Nanobody variants against a bacterial ABM domain-containing protein

Target, a bacterial ABM domain-containing protein: MPQGKEAKMIVRIGEFQAAEGKSEDLYDFLQSLSSYITQSKGCISYDVFRKYDSPESFAVIERWLSVEAHKASVDNFPKDQMKAAMPLFGRAPKGSYYQS

Starting nanobody, numbered sequentially along its chain: QVQLVESGGGLVQAGGSLRLSCAASGSTFSAYSYGWYRQAPGKQRELVAAIYDDGQTIYADSVKGRFTISRGNAKNTVYLQMNSLSVEDTAVYYCAAFKVSRSDGDEYQLFSFYWGQGTQVTVSS

The predicted pose of the binder on its target:
């Protein structure tokens, strides 16, 4: 196997909170992003987690070959789908990059 | 970065009307969608109405036909006209700004999402 330049894996952790009465809709929306995100160049994995004891709160853990791959995926996401999702959010999503 | 200042809250009798205003500053007004959310005690915030950057509007079922969201681009202001108010409309009302895009800084997020400090609306019977 080629052992060319190896970039460290990037983990993106996002935090999300649903608007009142929208917890399951937000969960379904975050799950629905899987096909787009996992088909994006450089995506390794995409997993959605419910926060323990806080049914309105979620974390999304993504693994990417590079920060730039994640940024490109964000830049290319269909804006109309995100506009339709606005009512589901009770606060601004937060996210940060991590590496191993 | 967007700053949002709500005004127009107060005490109103059931059946009455109130108009909320949200002044936006610190970024290009037309690049954002805006929404009004409310939070009653013990609950999370819920969407009341939103107006997108293309002018499309949405409303919560509980306010359809009674509330109207609009934007005045010349004044960088978002409005919520609330008619036929009932006790169940009592809440703190928050203006929110929403933009689908990376942030202008080094952070990459799916949303830029900003809140005002809120204005109290109290509907008495």
């Amino acid at each position: 196997m080629p052992q060319g330049k190896e970039a460290k894996m990037i983990v993106r952790i996002g935090e999300f909170q649903a608007a009142e009465g929208k917890s399951e809709d937000l969960y379904d929306f975050l799950q629905s992003l899987s096909s787009y995100i996992t088909q994006s160049k450089g995506c390794i994995s995409y997993d959605v987690f419910r926060k323990y004891d806080s049914p309105e709160s979620f974390a999304v853990i993504e693994r990417w070959l590079s920060v730039e791959a994640h940024k490109a995926s964000v830049d290319n996401f269909p804006k109309d789908q995100m506009k339709a999702a606005m009512p589901l959010f009770g606060r601004a999503p937060k996210g940060s990059y991590y590496q191993s | 970065q967007v700053q949002l200042v709500e005004s127009g809250g107060g005490l109103v009798q059931a059946g009455g009307s109130l108009r909320l205003s949200c002044a936006a500053s610190g970024s290009t007004f037309s690049a954002y969608s805006y929404g009004w959310y409310r939070q009653a005690p013990g609950k999370q915030r819920e969407l009341v109405a939103a107006i997108y950057d293309d002018g499309q509007t949405i409303y919560a079922d509980s306010v359809k036909g009674r509330f109207t969201i609009s934007r005045g681009n010349a004044k960088n202001t978002v409005y919520l006209q609330m008619n036929s108010l009932s006790v169940e409309d009592t809440a703190v009302y928050y203006c929110a700004a929403f933009k689908v895009s990376r942030s202008d800084g080094d952070e990459y997020q799916l949303f830029s999402f900003y809140w005002g400090q809120g204005t109290q609306v109290t509907v008495s019977s």

All structures and binding effects described here were computed, and none was measured.

Candidate 1 carried the nanobody mutations I58M and E107N. In CDR2, I58 had rested on target P87, while E107 in CDR3 had no steady partner. The pair gave a predicted gain and became the parent sequence. M58 kept the proline contact, and N107 formed a backbone hydrogen bond to target R12. That bond may have anchored the loop, though neither mutation was tested alone.

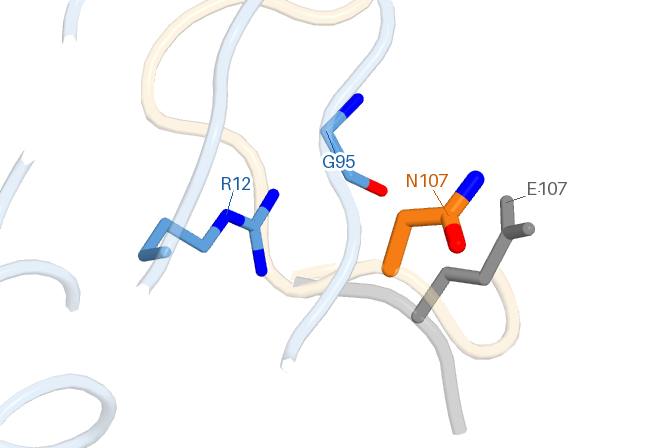
E107N near target R12 and G95, with the old side chain gray, the new one orange and target residues blue. The close-ups each come from a single predicted structure, whose polar contacts are dashed; the text counts only contacts that most of the models share.

Candidate 2 introduced R102W and Y108I in CDR3. R102 had touched target D75, and Y108 had lain against target K71, V74 and D75, hydrogen-bonding to the aspartate. The modelled interaction got weaker. W102 bonded to the backbone of target V74, while I108 met target Y97 and made a backbone bond to R12. Losing the tyrosine's hold on the helix may have outweighed these additions.

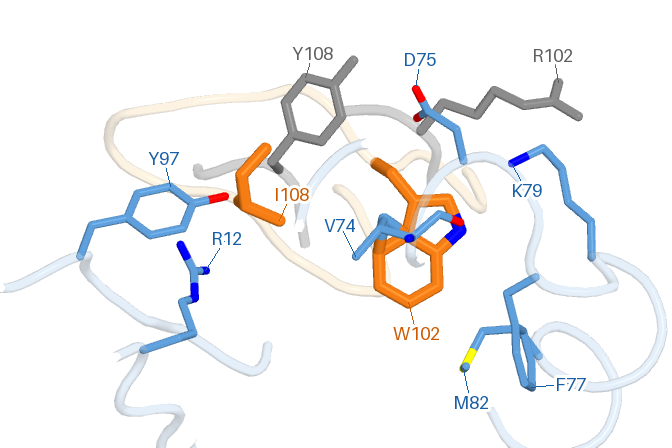
Y108I and R102W with target R12, V74, D75 and Y97.

Candidate 3 combined G35Y in CDR1 with V100A in CDR3. G35 had grazed target M86, and V100 had contacted target F77, K79 and M82. The combination was predicted to be harmful. Y35 reached target M86 and the K83 backbone, but A100 retained only K79, and binder D54 lost its salt bridge to target K83. Either added bulk at 35 or reduced coverage at 100 could have been responsible.

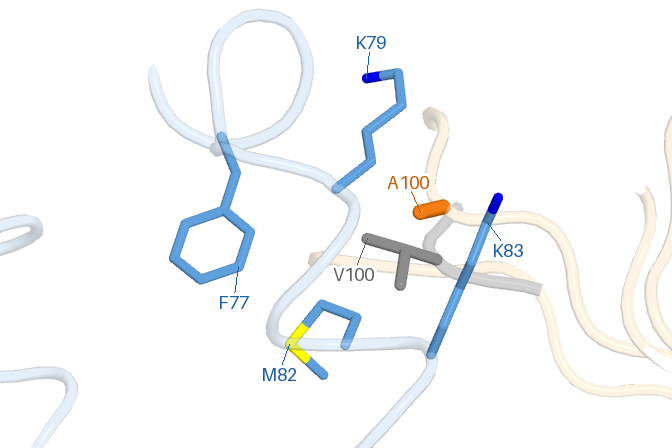
V100A with target F77, K79, M82 and K83.

Candidate 4 made the CDR3 mutations L110W and F113Y. L110 had sat against target V74 and F77, and F113 against target M86, F89 and A92. A predicted loss followed. W110 reached target F16, L33 and M82 but left F77, and Y113 left target F89. The larger side chains may have fitted this nonpolar surface less closely.

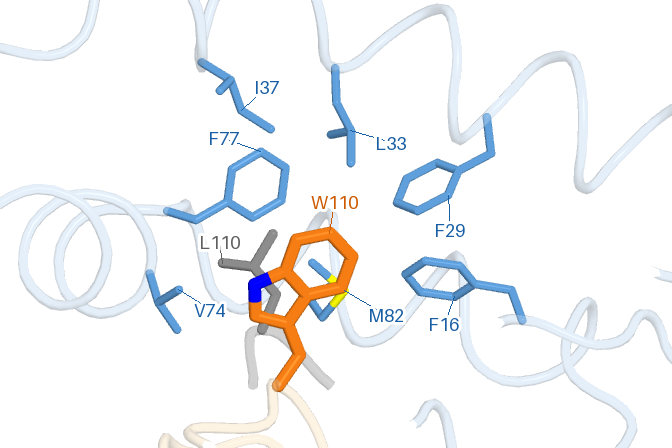
L110W among target F16, L33, V74, F77 and M82.

Candidate 5 carried only S101G, at a CDR3 serine that had brushed target V74. It was predicted to be helpful and joined the parent sequence. G101 made only glancing contact with target V74 and K79, so the contacts did not explain the gain. Glycine may have allowed a more comfortable bend in the loop.

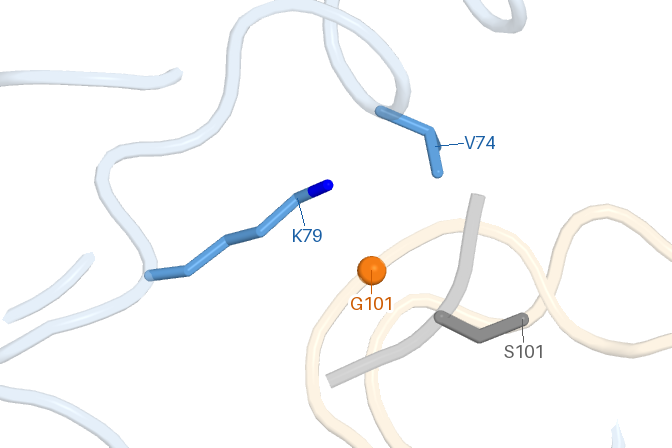
S101G beside target V74 and K79.

Candidate 6 paired F98H with G101P. In CDR3, F98 had leaned on target K83, M86 and F89, while G101 had skimmed target V74 and K79. The result was a large predicted loss. H98 touched target M82 and M86 but not F89, P101 met target V74, and binder N107 lost its bond to target R12. A more polar ring and a stiffer backbone were both plausible causes.

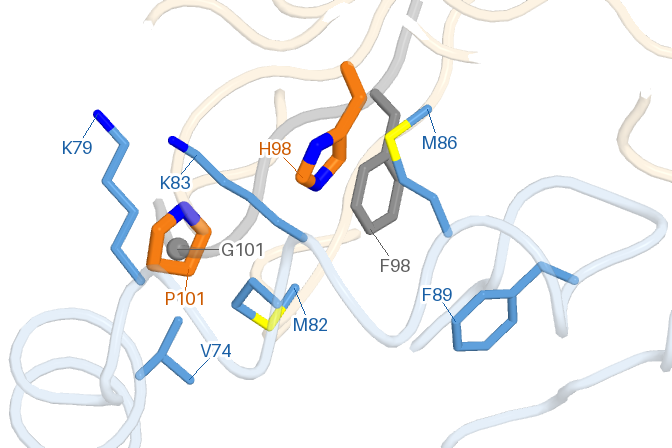
F98H and G101P with target V74, M82, M86 and F89.

Candidate 7 tested F113I, replacing the ring that had spanned target M86, F89 and A92. The modelled interaction weakened. Of these, I113 kept only A92, and binder framework residue Y37 lost its hydrogen bond to the target M86 backbone. Isoleucine, although hydrophobic, apparently lacked the necessary reach.

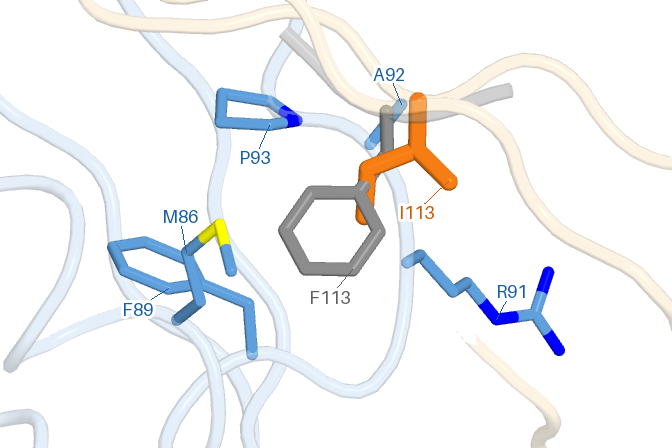
F113I with target M86, F89 and A92.

Candidate 8 combined V100A and L110P. V100 had touched target F77, K79, M82 and K83, and L110 target V74 and F77. The pair was predicted to be harmless but brought no clear gain, so the parent sequence stayed. A100 retained only target K79, whereas P110 kept the leucine's partners and added M82. A new hydrogen bond from binder N107 to the target P93 backbone may also have compensated.

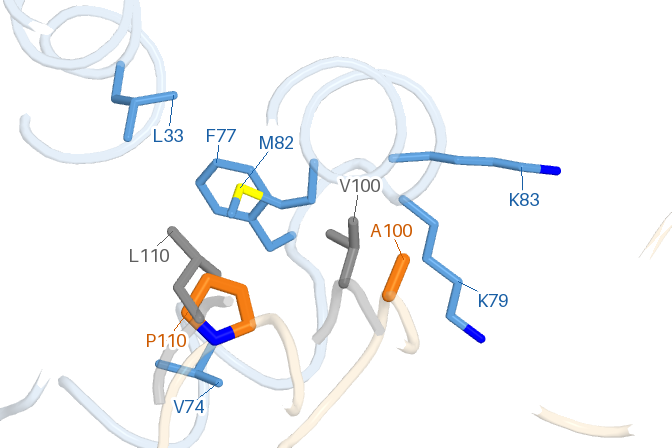
V100A and L110P with target V74, F77, K79 and M82.

Candidate 9 took L110P alone, again replacing the leucine on target V74 and F77. This was a predicted loss. P110 held both contacts, but binder V100 lost target F77 and binder F111 lost target F29. Proline may have shifted its neighbours, and comparison with candidate 8 suggested that alanine at 100 accommodated it better than valine did.

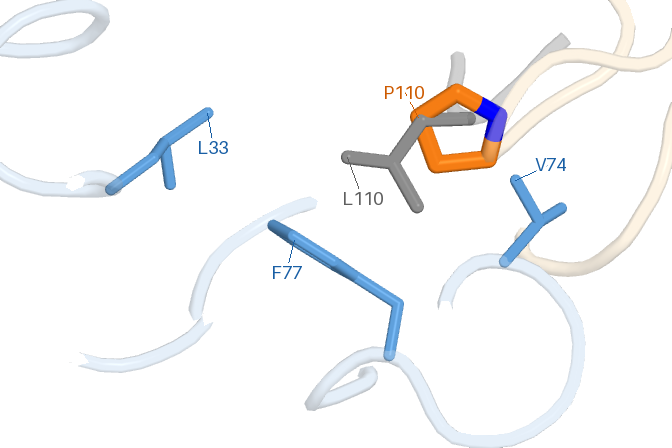
L110P with target L33, V74 and F77.

Candidate 10 introduced G101I and Q109E in CDR3. G101 had lightly touched target V74 and K79, and Q109 had rested on target K94. The modelled interaction got much weaker, even though E109 formed a salt bridge with target R12 and bonded to the G95 backbone. I101 contacted target V74, F77 and K79, while binder V100 lost F77. The new contacts may have come at the cost of loop shape.

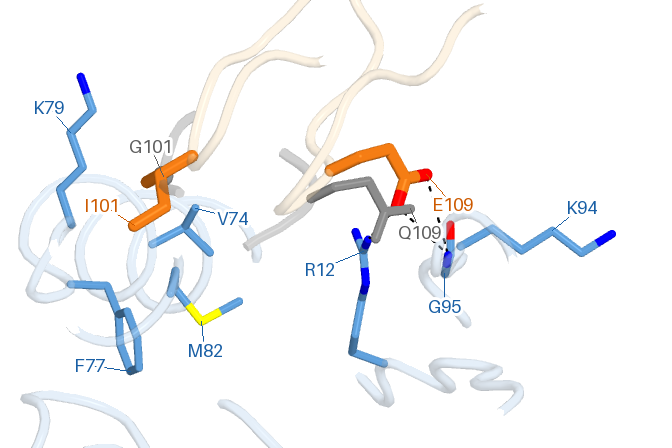
Q109E and G101I with target R12, V74, F77, K79, K94 and G95.

Candidate 11 carried F113H, at the phenylalanine covering target M86, F89 and A92. The mutation was predicted to be harmful. H113 touched only target A92, with no contact changes elsewhere. A smaller, more polar ring seemed a poor match for this hydrophobic patch.

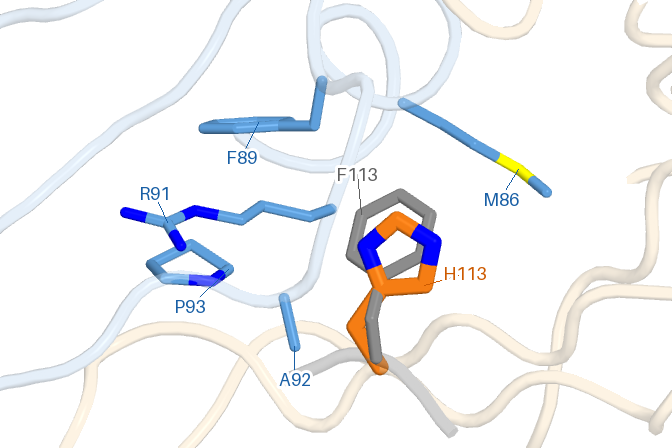
F113H with target M86, F89 and A92.

Candidate 12 joined F98Q to G101I. F98 had contacted target K83, M86 and F89, and G101 had scarcely reached target V74 and K79. The predicted loss was large. Q98 kept only target M86, I101 met target D75, and binder D53 and N107 lost their links to target K83 and R12, respectively. As in candidate 6, losing the phenyl ring could not be separated from losing the glycine.

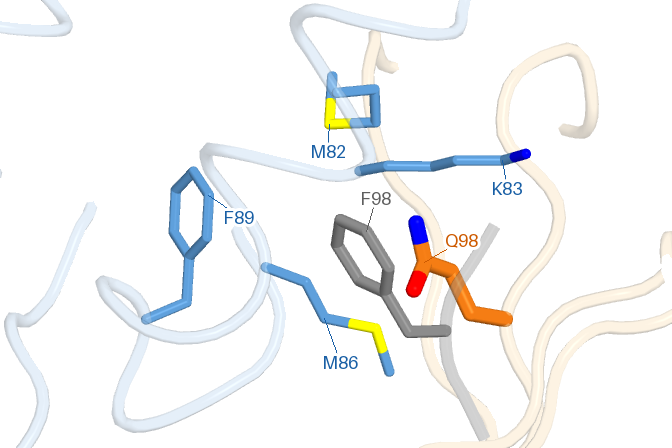
F98Q with target M82, K83, M86 and F89.

Candidate 13 made the mutations G101D and F111R. G101 had grazed target V74 and K79, while F111 in CDR3 had nestled among target F29, L33, F77 and F89. The pair was predicted to be very harmful. The complex could not be modelled reliably enough to assign new contacts. Placing a charge in a hydrophobic pocket was one plausible cause.

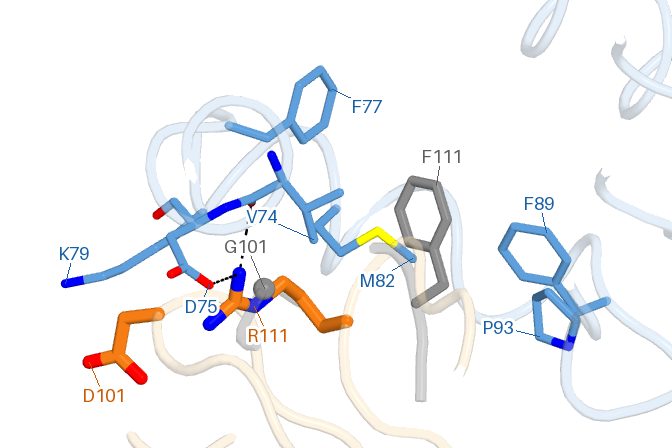
F111R and G101D with target V74, F77, K79 and F89.

Candidate 14 paired G101F with L110I. The glycine had been in faint contact with target V74 and K79, and the leucine had lain on target V74 and F77. The modelled interaction became far weaker. F101 covered target V74, F77 and K79, I110 moved to target M82, and binder N107 lost its bond to target R12. The new ring may have displaced neighbouring loop residues.

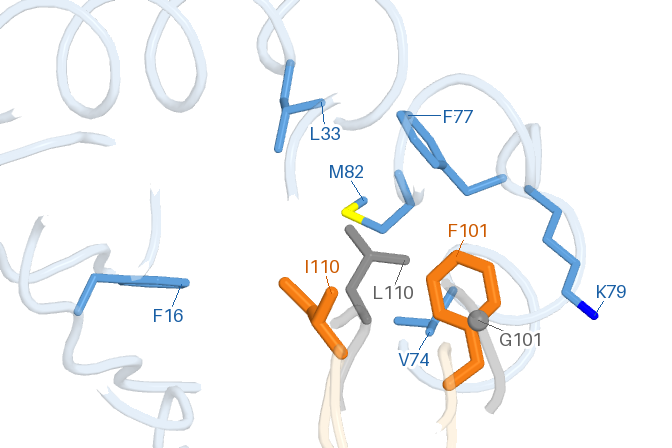
G101F and L110I with target V74, F77, K79 and M82.

Candidate 15 combined A50L in CDR2 with F111S. A50 had just reached target M86, and F111 had occupied the pocket of target F29, L33, F77 and F89. A large predicted loss resulted. L50 settled against target M86 and P87, but S111 touched only target M82. Vacating the pocket seemed a likely cause, though A50L could have contributed.

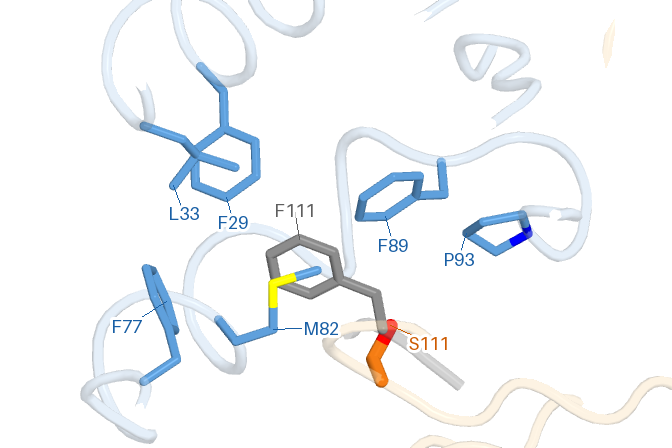
F111S with target F29, L33, F77, M82 and F89.

Candidate 16 introduced M58E and R102S. M58 had rested on target P87, and R102 had only skimmed target V74 and D75 in this parent. The modelled interaction got stronger, and both mutations were kept. E58 had no steady partner and S102 hardly touched target V74, but binder Y108 regained its packing and hydrogen bond with target D75. Removing the arginine may have made room for the tyrosine, although neither mutation was isolated.

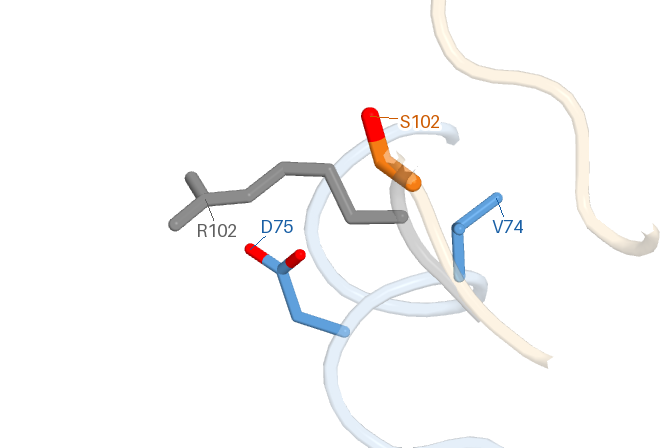
R102S beside target V74 and D75.

Candidate 16 ranked best overall, differing from the start by I58E, S101G, R102S and E107N. Its predicted gain over the start was large, and its interface was modelled with moderate confidence.

Final sequence: QVQLVESGGGLVQAGGSLRLSCAASGSTFSAYSYGWYRQAPGKQRELVAAIYDDGQTEYADSVKGRFTISRGNAKNTVYLQMNSLSVEDTAVYYCAAFKVGSSDGDNYQLFSFYWGQGTQVTVSS

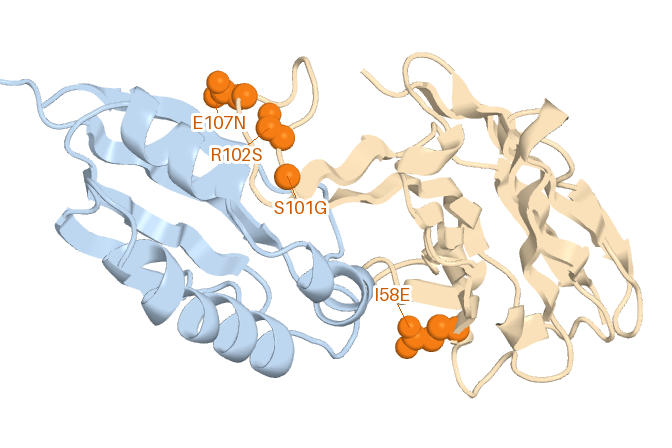
The final complex, with the target pale blue, the binder pale orange and side chains that differ from the start as orange spheres.

For this target, the predictions favored a hydrophobic CDR3 face: binder F111 among target F29, L33, F77 and F89, binder F98 and F113 over target M86 and F89, and the medium-sized binder V100 and L110 against target F77. Single mutations supported F113 and L110, while the evidence for the others came from pairs. Around this core, the best model had hydrogen bonds from binder Y108 to target D75, binder N107 to target R12 and binder Y37 to target M86, plus a salt bridge from binder D54 to target K83.

The predictions also favored glycine at binder position 101, and serine at 102 together with glutamate at 58. They argued against smaller or more polar replacements for the binder's core phenylalanines, and against combinations that put bulk, charge or proline at 101. Extra contacts, even a salt bridge, often brought no predicted benefit when the existing CDR3 packing was disturbed.